Q: The target is a DUF4232 domain-containing protein from Streptomycetaceae: MTSNLAISAEHGISGEGMELVHLKNTGSSSCTMHGFAGVDLKNGSDSVSVPRHSGGDVPTVKLAPGEGTDFVLYYPFNNSGGSGYTFTTMVITPPNETHSKTVSASINVPVQNPDDQGSDSGKLYLLAVGGGE

The starting antibody Fv, numbered sequentially along each chain, is: VH: DVQLQESGPSLVKPSQTLSLTCSVTGDSISRGAWSWIRKFPGNRLEYMGFVFPFLSPGYNPSLKSRISITRDTSKNQYYLDLNSVTTEDTATYYCANANRNYWGQGTLVTVSA VL: DIVLTQSPATLSVTPGNSVSLSCRASQSIKDHLHWYQQKSHESPRLLIKYVSKLQSGIPSRFSGSGSGTDFTLSINSVETEDFGMYFCQQSNKQPNTFGGGTKLEIK

Modelled complex:
């Protein structure tokens, strides 16, 4: 299943800590997804697993060949005035899969505990595939 | 198709609060970033701020003491409140989801005694 | 705040000719530079994300290039519907900022 998905990601363009992760069915049959992707943010030996946000929608998504869906990853936006810390890759495992794909990233966070769930403006978490709040 | 529509007063007196509503149809404000952007006379654009699901709003620091962006997902609306306005706040105000290229038509608000 | 300086302020062009519009950032914004068009009496429209990613429905005569602090929007063979204002916007550092705009007008 993972081998039949094209996975890409892009930053929000409003200067916010949001990454939109796209998943496109490149296979020849329809597939379904339900639940949360697994995401690890990495830079060399540094790795952070992104927590799930509970309490939002968790739909079942059906993708015909060529169709896509997405999920949102929120992260602390670096507005500290410093250079911060940058995760350079994401390792993404689709819902109910054990194989992952690695995509390039440029996720810049403040230098204090990037996986710490501190202020409301700086939490790291992801939503379900196709889900919202 | 998605539509965003600004509504609110076209004239506000100095020192009052400017309050605008963005009504969204065809998509849900429960995901993504939803913004207020204004265009001053002379074609200068300013990004005022945005609201996310589950997160505190992000505000332009120049407005931080005066701005509030809130939302009501049950009405699929989000709001701008700008306190203590002056004539320098005269502008056309847009609501937008820039990532999706959704824009309202804009509403001119004049701040005048 | 990151200042985006657009030049020229006004560009007069005969349809069919090609133009380039400049956006210069006061510090590096990597590739977090986006281009908008705003025609008279319309809302802004996103043309290009992240320097060079042309948006759906935007004609291929539009293209973008640059990195770091210097960015260019190019329009090959300008058409009459292209006249209007063009703005760059950065999203690398809060707050988001826009350039002052370039007016593309008929010569």
């Amino acid at each position: 299943m993972t081998s039949n998905l094209a996975i890409s990601a892009e930053h929000g363009i409003s200067g916010e800590g949001m990454e939109l992760v796209h998943l496109k069915n490149t296979g020849s049959s329809s597939c379904t997804m339900h639940g949360f992707a697994g995401v690890d943010l990495k830079n060399g030996s540094d790795s952070v697993s992104v927590p799930r946000h509970s309490g939002g929608d968790v739909p079942t998504v059906k993708l015909a060949p060529g169709e896509g869906t997405d999920f949102v990853l929120y992260y602390p936006f670096n507005n500290s005035g410093g250079s911060g810390y940058t995760f350079t890759t994401m390792v993404i495992t689709p819902p109910n899969e054990t194989h992952s794909k690695t995509v390039s990233a440029s996720i810049n966070v403040p230098v204090q505990n990037p996986d710490d769930q501190g202020s409301d403006s700086g939490k790291l978490y992801l939503l379900a595939v196709g889900g919202g709040e | 198709d998605v539509q965003l529509q600004e509504s609110g007063p076209s004239l506000v007196k100095p020192s009052q609060t400017l309050s605008l509503t963005c009504s969204v149809t065809g998509d849900s404000i429960s995901r993504g970033a939803w913004s207020w952007i204004r265009k001053f006379p002379g074609n200068r654009l300013e990004y005022m701020g945005f609201v996310f699901p589950f997160l505190s709003p992000g505000y332009n620091p120049s407005l931080k003491s005066r701005i509030s962006i809130t939302r009501d997902t049950s009405k699929n609306q989000y709001y701008l409140d700008l306190n203590s306005v002056t004539t320098e706040d005269t502008a056309t105000y847009y609501c937008a989801n820039a990532n999706r290229n959704y824009w309202g038509q804009g509403t001119l608000v004049t701040v005048s005694a | 705040d990151i200042v985006l300086t657009q030049s020229p302020a006004t560009l007069s062009v005969t349809p069919g000719n090609s133009v380039s519009l400049s956006c210069r950032a006061s510090q590096s914004i990597k590739d977090h530079l986006h281009w908008y068009q705003q025609k008279s009496h319309e809302s802004p429209r996103l043309l290009i994300k992240y320097v060079s990613k042309l948006q759906s429905g935007i004609p291929s005569r539009f293209s973008g290039s640059g990195s770091g602090t210097d960015f260019t929007l190019s329009i090959n063979s300008v058409e009459t519907e292209d006249f209007g204002m063009y703005f760059c916007q950065q999203s690398n550092k809060q707050p988001n900022t826009f350039g002052g705009g370039t007016k593309l007008e008929i010569k």

Every structure and outcome here is a computed prediction, not a laboratory measurement.

Does binding survive heavy R31K + heavy S35Y intact?

A: No, predicted binding weakens sharply. In CDR-H1, Arg31 forms a salt bridge with target Asp70, and Ser35 grazes target Ser14. Lysine keeps the charge and tyrosine adds bulk, but the variant has no reliable pose to reveal which matters.

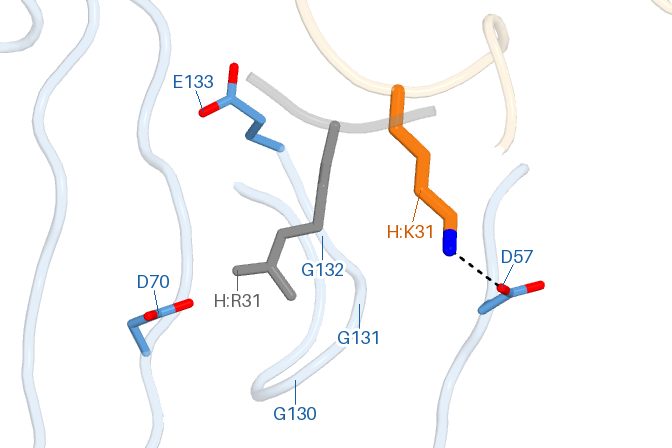
Heavy R31K near target Asp70 and Gly132, with the old side chain gray, the new orange and target residues blue. The close-ups each come from a single predicted structure, whose polar contacts are dashed; the text follows the consensus of the predictions, so the two can differ.

Q: Does heavy S30K + light N96Y enhance affinity?

A: No, predicted affinity is greatly diminished. Heavy Ser30 hydrogen-bonds to target Glu133, backbone to backbone, and light Asn96 to the backbone of target Ser14. Both replacements are larger and may crowd these contacts, though the pose is uncertain.

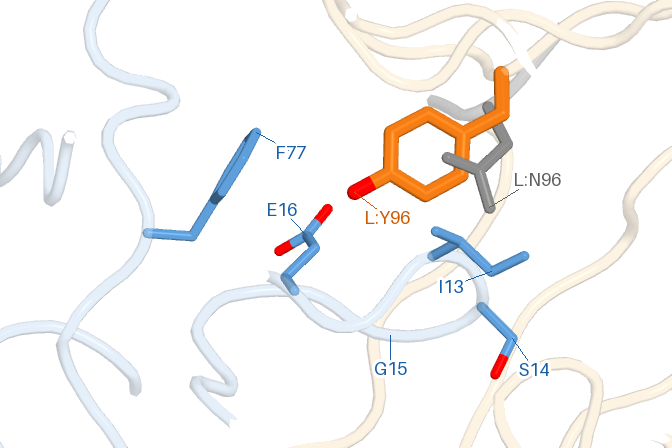
Light N96Y near target Ile13, Ser14 and Gly15.

Q: Does heavy S56D + heavy A98G leave binding intact?

A: Yes, and predicted binding improves, making this the best design so far. In CDR-H2, Ser56 brushes target Asp120, while Asp56 has no lasting contact. In CDR-H3, Ala98 rests against target Ile13, while Gly98 only skims Ile13 and Ser14. Losing the methyl may give that loop room, but neither mutation is tested alone.

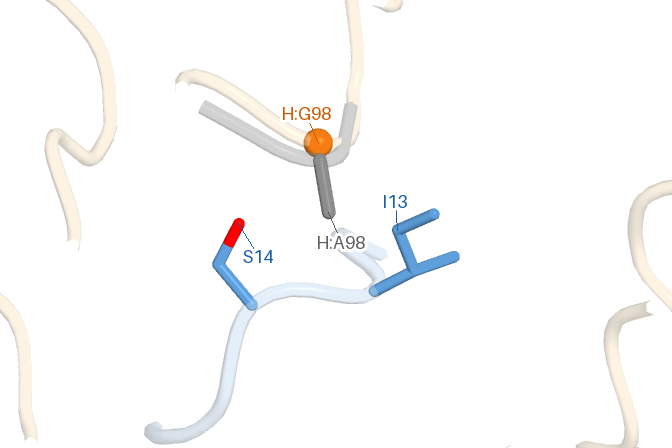
Heavy A98G beside target Ile13 and Ser14.

Q: Does light K49Y weaken or strengthen the grip?

A: It greatly weakens the predicted grip, leaving no dependable pose. Framework Lys49 forms a salt bridge with target Glu10. Tyrosine cannot, so the positive charge probably matters.

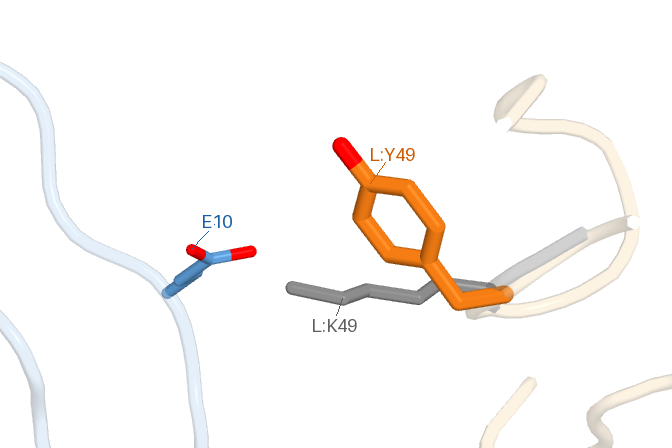
Light K49Y near target Glu10, overlaid on the earlier design's pose.

Q: Does binding survive heavy S35R + light N96T?

A: No, predicted binding falls steeply, and the pose is unresolved. Both original residues touch target Ser14. Arginine may be too large there, as tyrosine may be, but threonine could also disrupt Asn96's hydrogen bond.

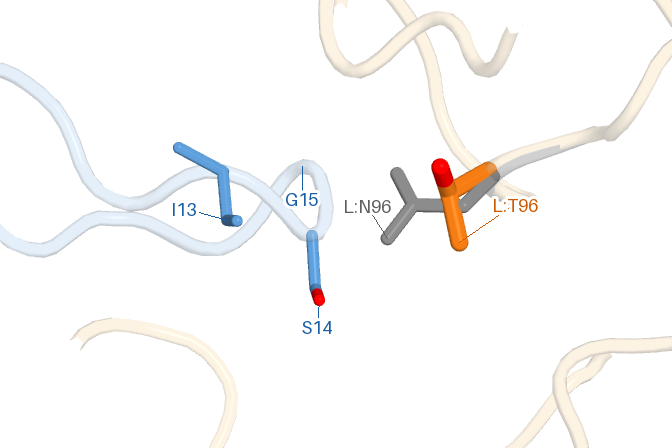
Light N96T near target Ile13, Ser14 and Gly15.

Q: Does heavy F50W + light S91G enhance affinity over the best design so far?

A: No, predicted affinity is much lower. Heavy Phe50 lies against target Glu16, and light Ser91 against target Ile13. A larger ring could crowd one contact and glycine hollow out the other, though no trustworthy pose emerges.

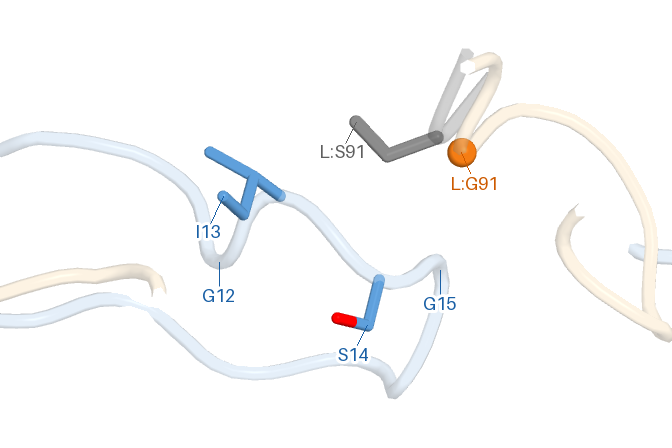
Light S91G beside target Gly12 through Gly15.

Q: Does light Y50R + light N92F leave binding intact?

A: No, it badly impairs predicted binding. Tyr50 in CDR-L2 covers target His11 and Ile13 and hydrogen-bonds to the Gly12 backbone, while Asn92 just reaches target Phe77. Losing the tyrosine ring is a plausible cause, but the mutations come together and the pose is uncertain.

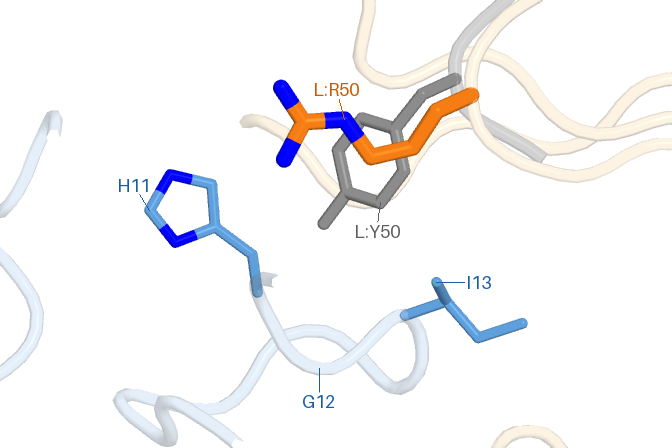
Light Y50R near target His11, Gly12 and Ile13.

Q: Does heavy S30E weaken or strengthen the grip?

A: It weakens the predicted grip severely, with no settled pose. Ser30 bonds to the backbone of target Glu133, so a glutamate here may be repelled. The earlier lysine variant also fares poorly, so length could matter too.

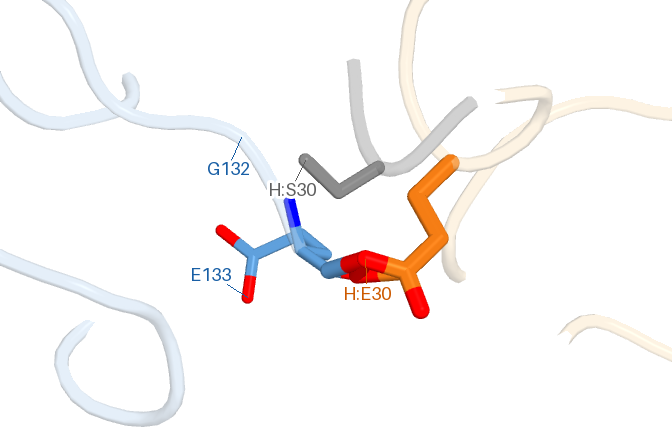
Heavy S30E near target Gly132 and Glu133.

Q: Does binding survive heavy S30T + heavy G32N?

A: Yes, predicted binding improves, and both mutations are carried forward. Thr30 gives up the Glu133 bond and lightly touches target Gly56, Asp57 and Leu127. Asn32 grazes target Val72 and Tyr74, where glycine grazes Met18 and Tyr74. Heavy Arg31 loses its salt bridge, but heavy Ser28 bonds to target Asp57 and heavy Ala33 to Tyr74. CDR-H1 seems to reseat, though neither mutation can take sole credit.

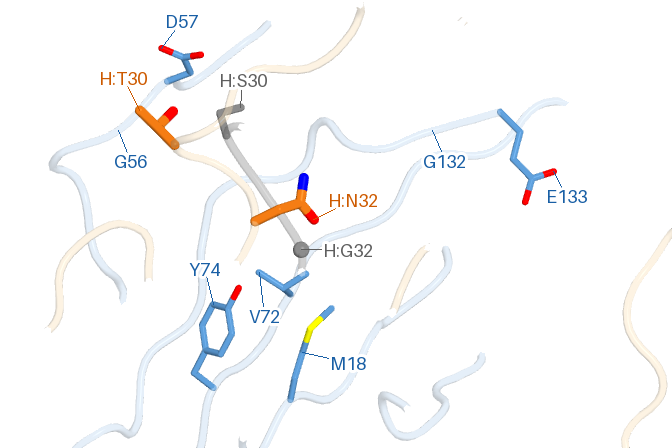
Heavy S30T + heavy G32N near target Asp57, Val72, Tyr74 and Glu133.

Q: Does light Q94T enhance affinity?

A: Yes, predicted affinity rises, and this becomes the best design so far. Gln94 in CDR-L3 contacts target Gly15, Phe77 and Asn79. The shorter Thr94 hydrogen-bonds to target Glu16 and Asn79, so its hydroxyl appears well suited to these polar neighbors. Heavy Ala33 and Phe50 gain contact with target Met18, and heavy Arg31 with target Pro59, although the recent Ser28 and Ala33 bonds disappear.

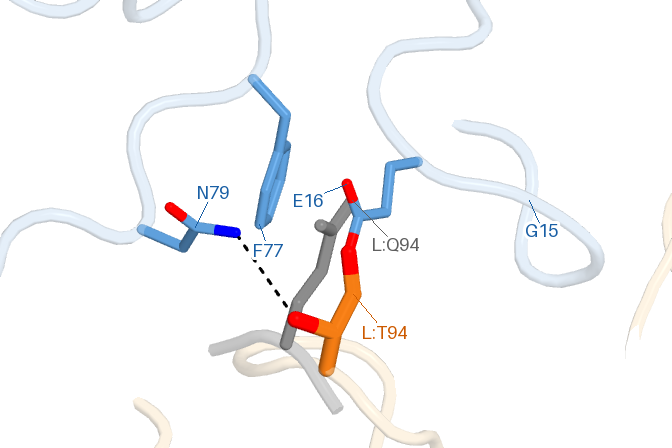
Light Q94T among target Gly15, Glu16, Phe77 and Asn79.

Q: Does heavy F54I + heavy P57T leave binding intact?

A: No, it impairs predicted binding. Phe54 in CDR-H2 nestles against target His53, Gly55, Tyr125 and Leu127. Ile54 keeps His53 and Tyr125 and adds a backbone bond to Glu133, but probably covers this patch less well than a flat ring. Position 57 makes no stable contact either way.

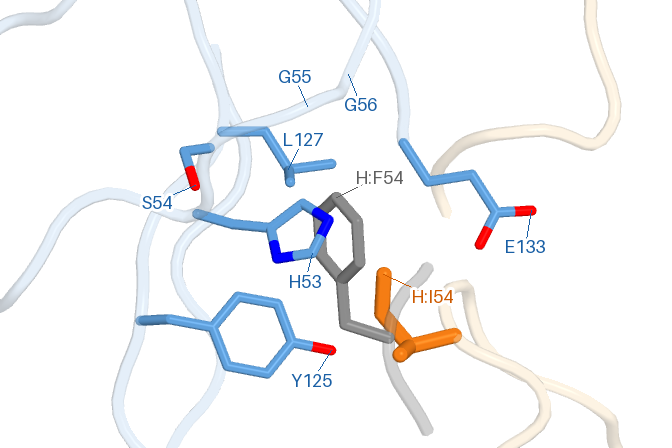
Heavy F54I near target His53, Tyr125, Leu127 and Glu133.

Q: Does heavy P57T + light H32Y weaken or strengthen the grip?

A: It weakens the predicted grip. Light His32 brushes target Phe77, whereas Tyr32 leans on and hydrogen-bonds to target His11. Heavy Thr57 finds no steady partner. Heavy Phe50 and Phe52 lose target Met18 and Val72, respectively, which may outweigh the gains.

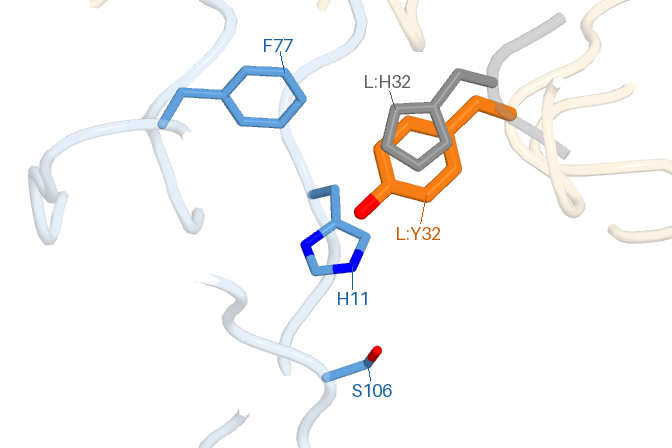
Light H32Y near target His11 and Phe77.

Q: Does binding survive heavy G58T + light N96T intact?

A: No, predicted binding weakens. Heavy position 58 has no lasting contact before or after. Light Asn96 by now only skims target Ile13 and Ser14, and Thr96 sits more firmly on Ser14. However, heavy-chain contacts with target Met18 and Pro59 vanish, suggesting a less favorable seating.

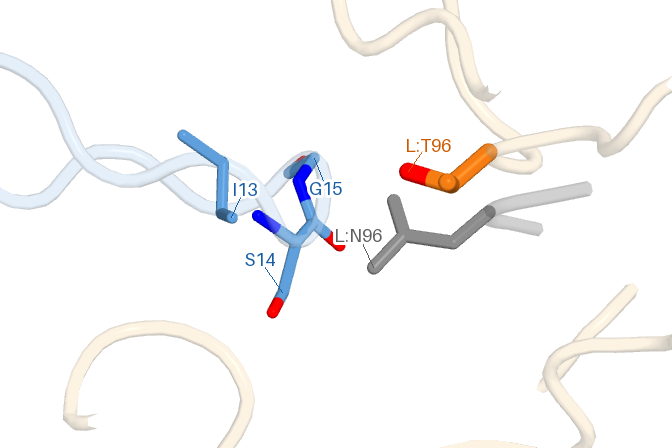
Light N96T beside target Ile13, Ser14 and Gly15.

Q: Does heavy F54I alone enhance affinity?

A: No, predicted affinity drops sharply. Ile54 again trades target Gly55 and Leu127 for Glu133, and heavy-chain contacts with Met18 and Pro59 are lost. With the mutation isolated, the aromatic ring looks important.

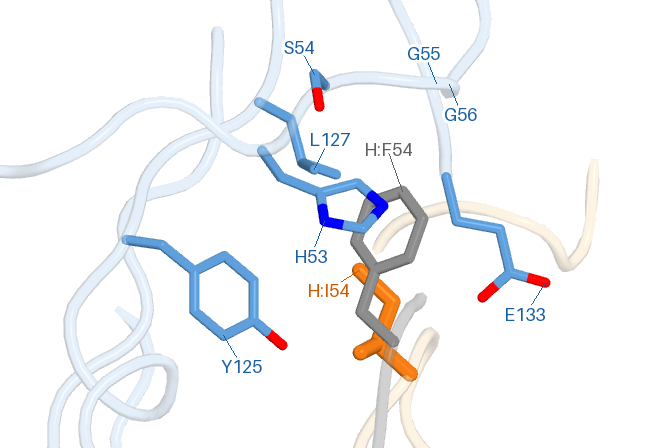
Heavy F54I among target His53, Gly55, Tyr125 and Leu127.

Q: Does heavy F54I + light N96T leave binding intact?

A: No, it impairs predicted binding. Heavy Ile54 makes the same trade, and light Thr96 rests on target Ser14. The loss is smaller than with F54I alone, which the contacts do not explain.

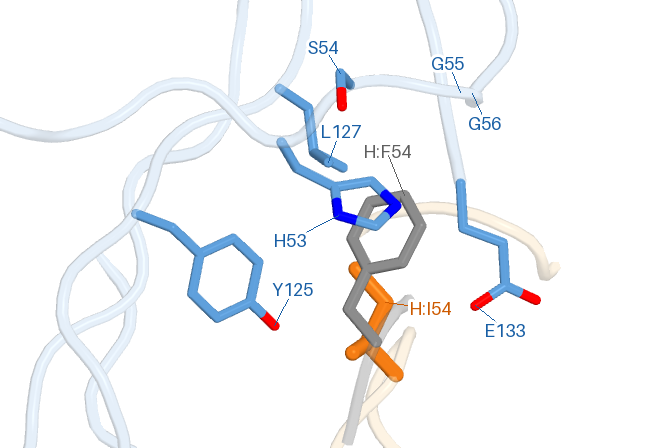
Heavy F54I near target His53, Tyr125 and Glu133.

Q: Which design is best overall?

A: The one carrying heavy S30T + G32N + S56D + A98G and light Q94T. It is predicted to bind far better than the start, with moderate confidence in its interface: VH: DVQLQESGPSLVKPSQTLSLTCSVTGDSITRNAWSWIRKFPGNRLEYMGFVFPFLDPGYNPSLKSRISITRDTSKNQYYLDLNSVTTEDTATYYCANGNRNYWGQGTLVTVSA VL: DIVLTQSPATLSVTPGNSVSLSCRASQSIKDHLHWYQQKSHESPRLLIKYVSKLQSGIPSRFSGSGSGTDFTLSINSVETEDFGMYFCQQSNKTPNTFGGGTKLEIK

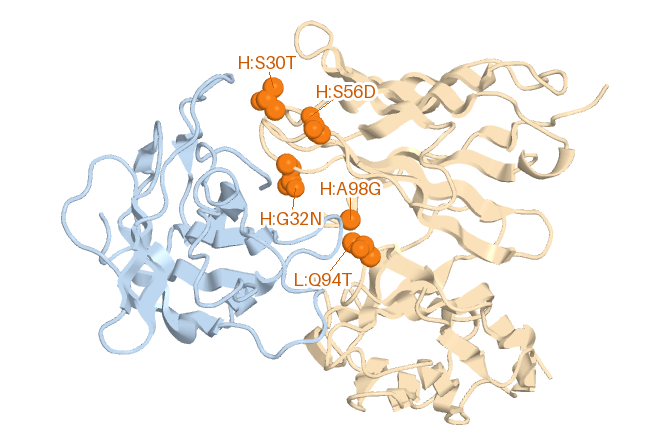
The final complex, with the target pale blue, the binder pale orange and the changed side chains as orange spheres.

Q: What does this target want from a binder?

A: The predictions favor a close fit around target Gly12 to Ser14. Light His34, Leu46, Tyr50 and Ser91 surround Ile13, while light Gln89 and heavy Gly98 and Asn99 hydrogen-bond to that loop. They also favor aromatic rings at heavy 50, 52 and 54, covering target Met18, Val72, Tyr74, Tyr125 and Leu127, with the evidence clearest for Phe54.

At the acidic sites, the modelled interface pairs light Lys49 with target Glu10 and heavy Arg100 with target Asp70, while a short hydroxyl side chain at light 94 serves Glu16 and Asn79.

The predictions argue against tyrosine at light 49, isoleucine at heavy 54 and glutamate at heavy 30. Bulky residues at heavy 35 and replacing light Tyr50 also look risky, though those appear only alongside other mutations.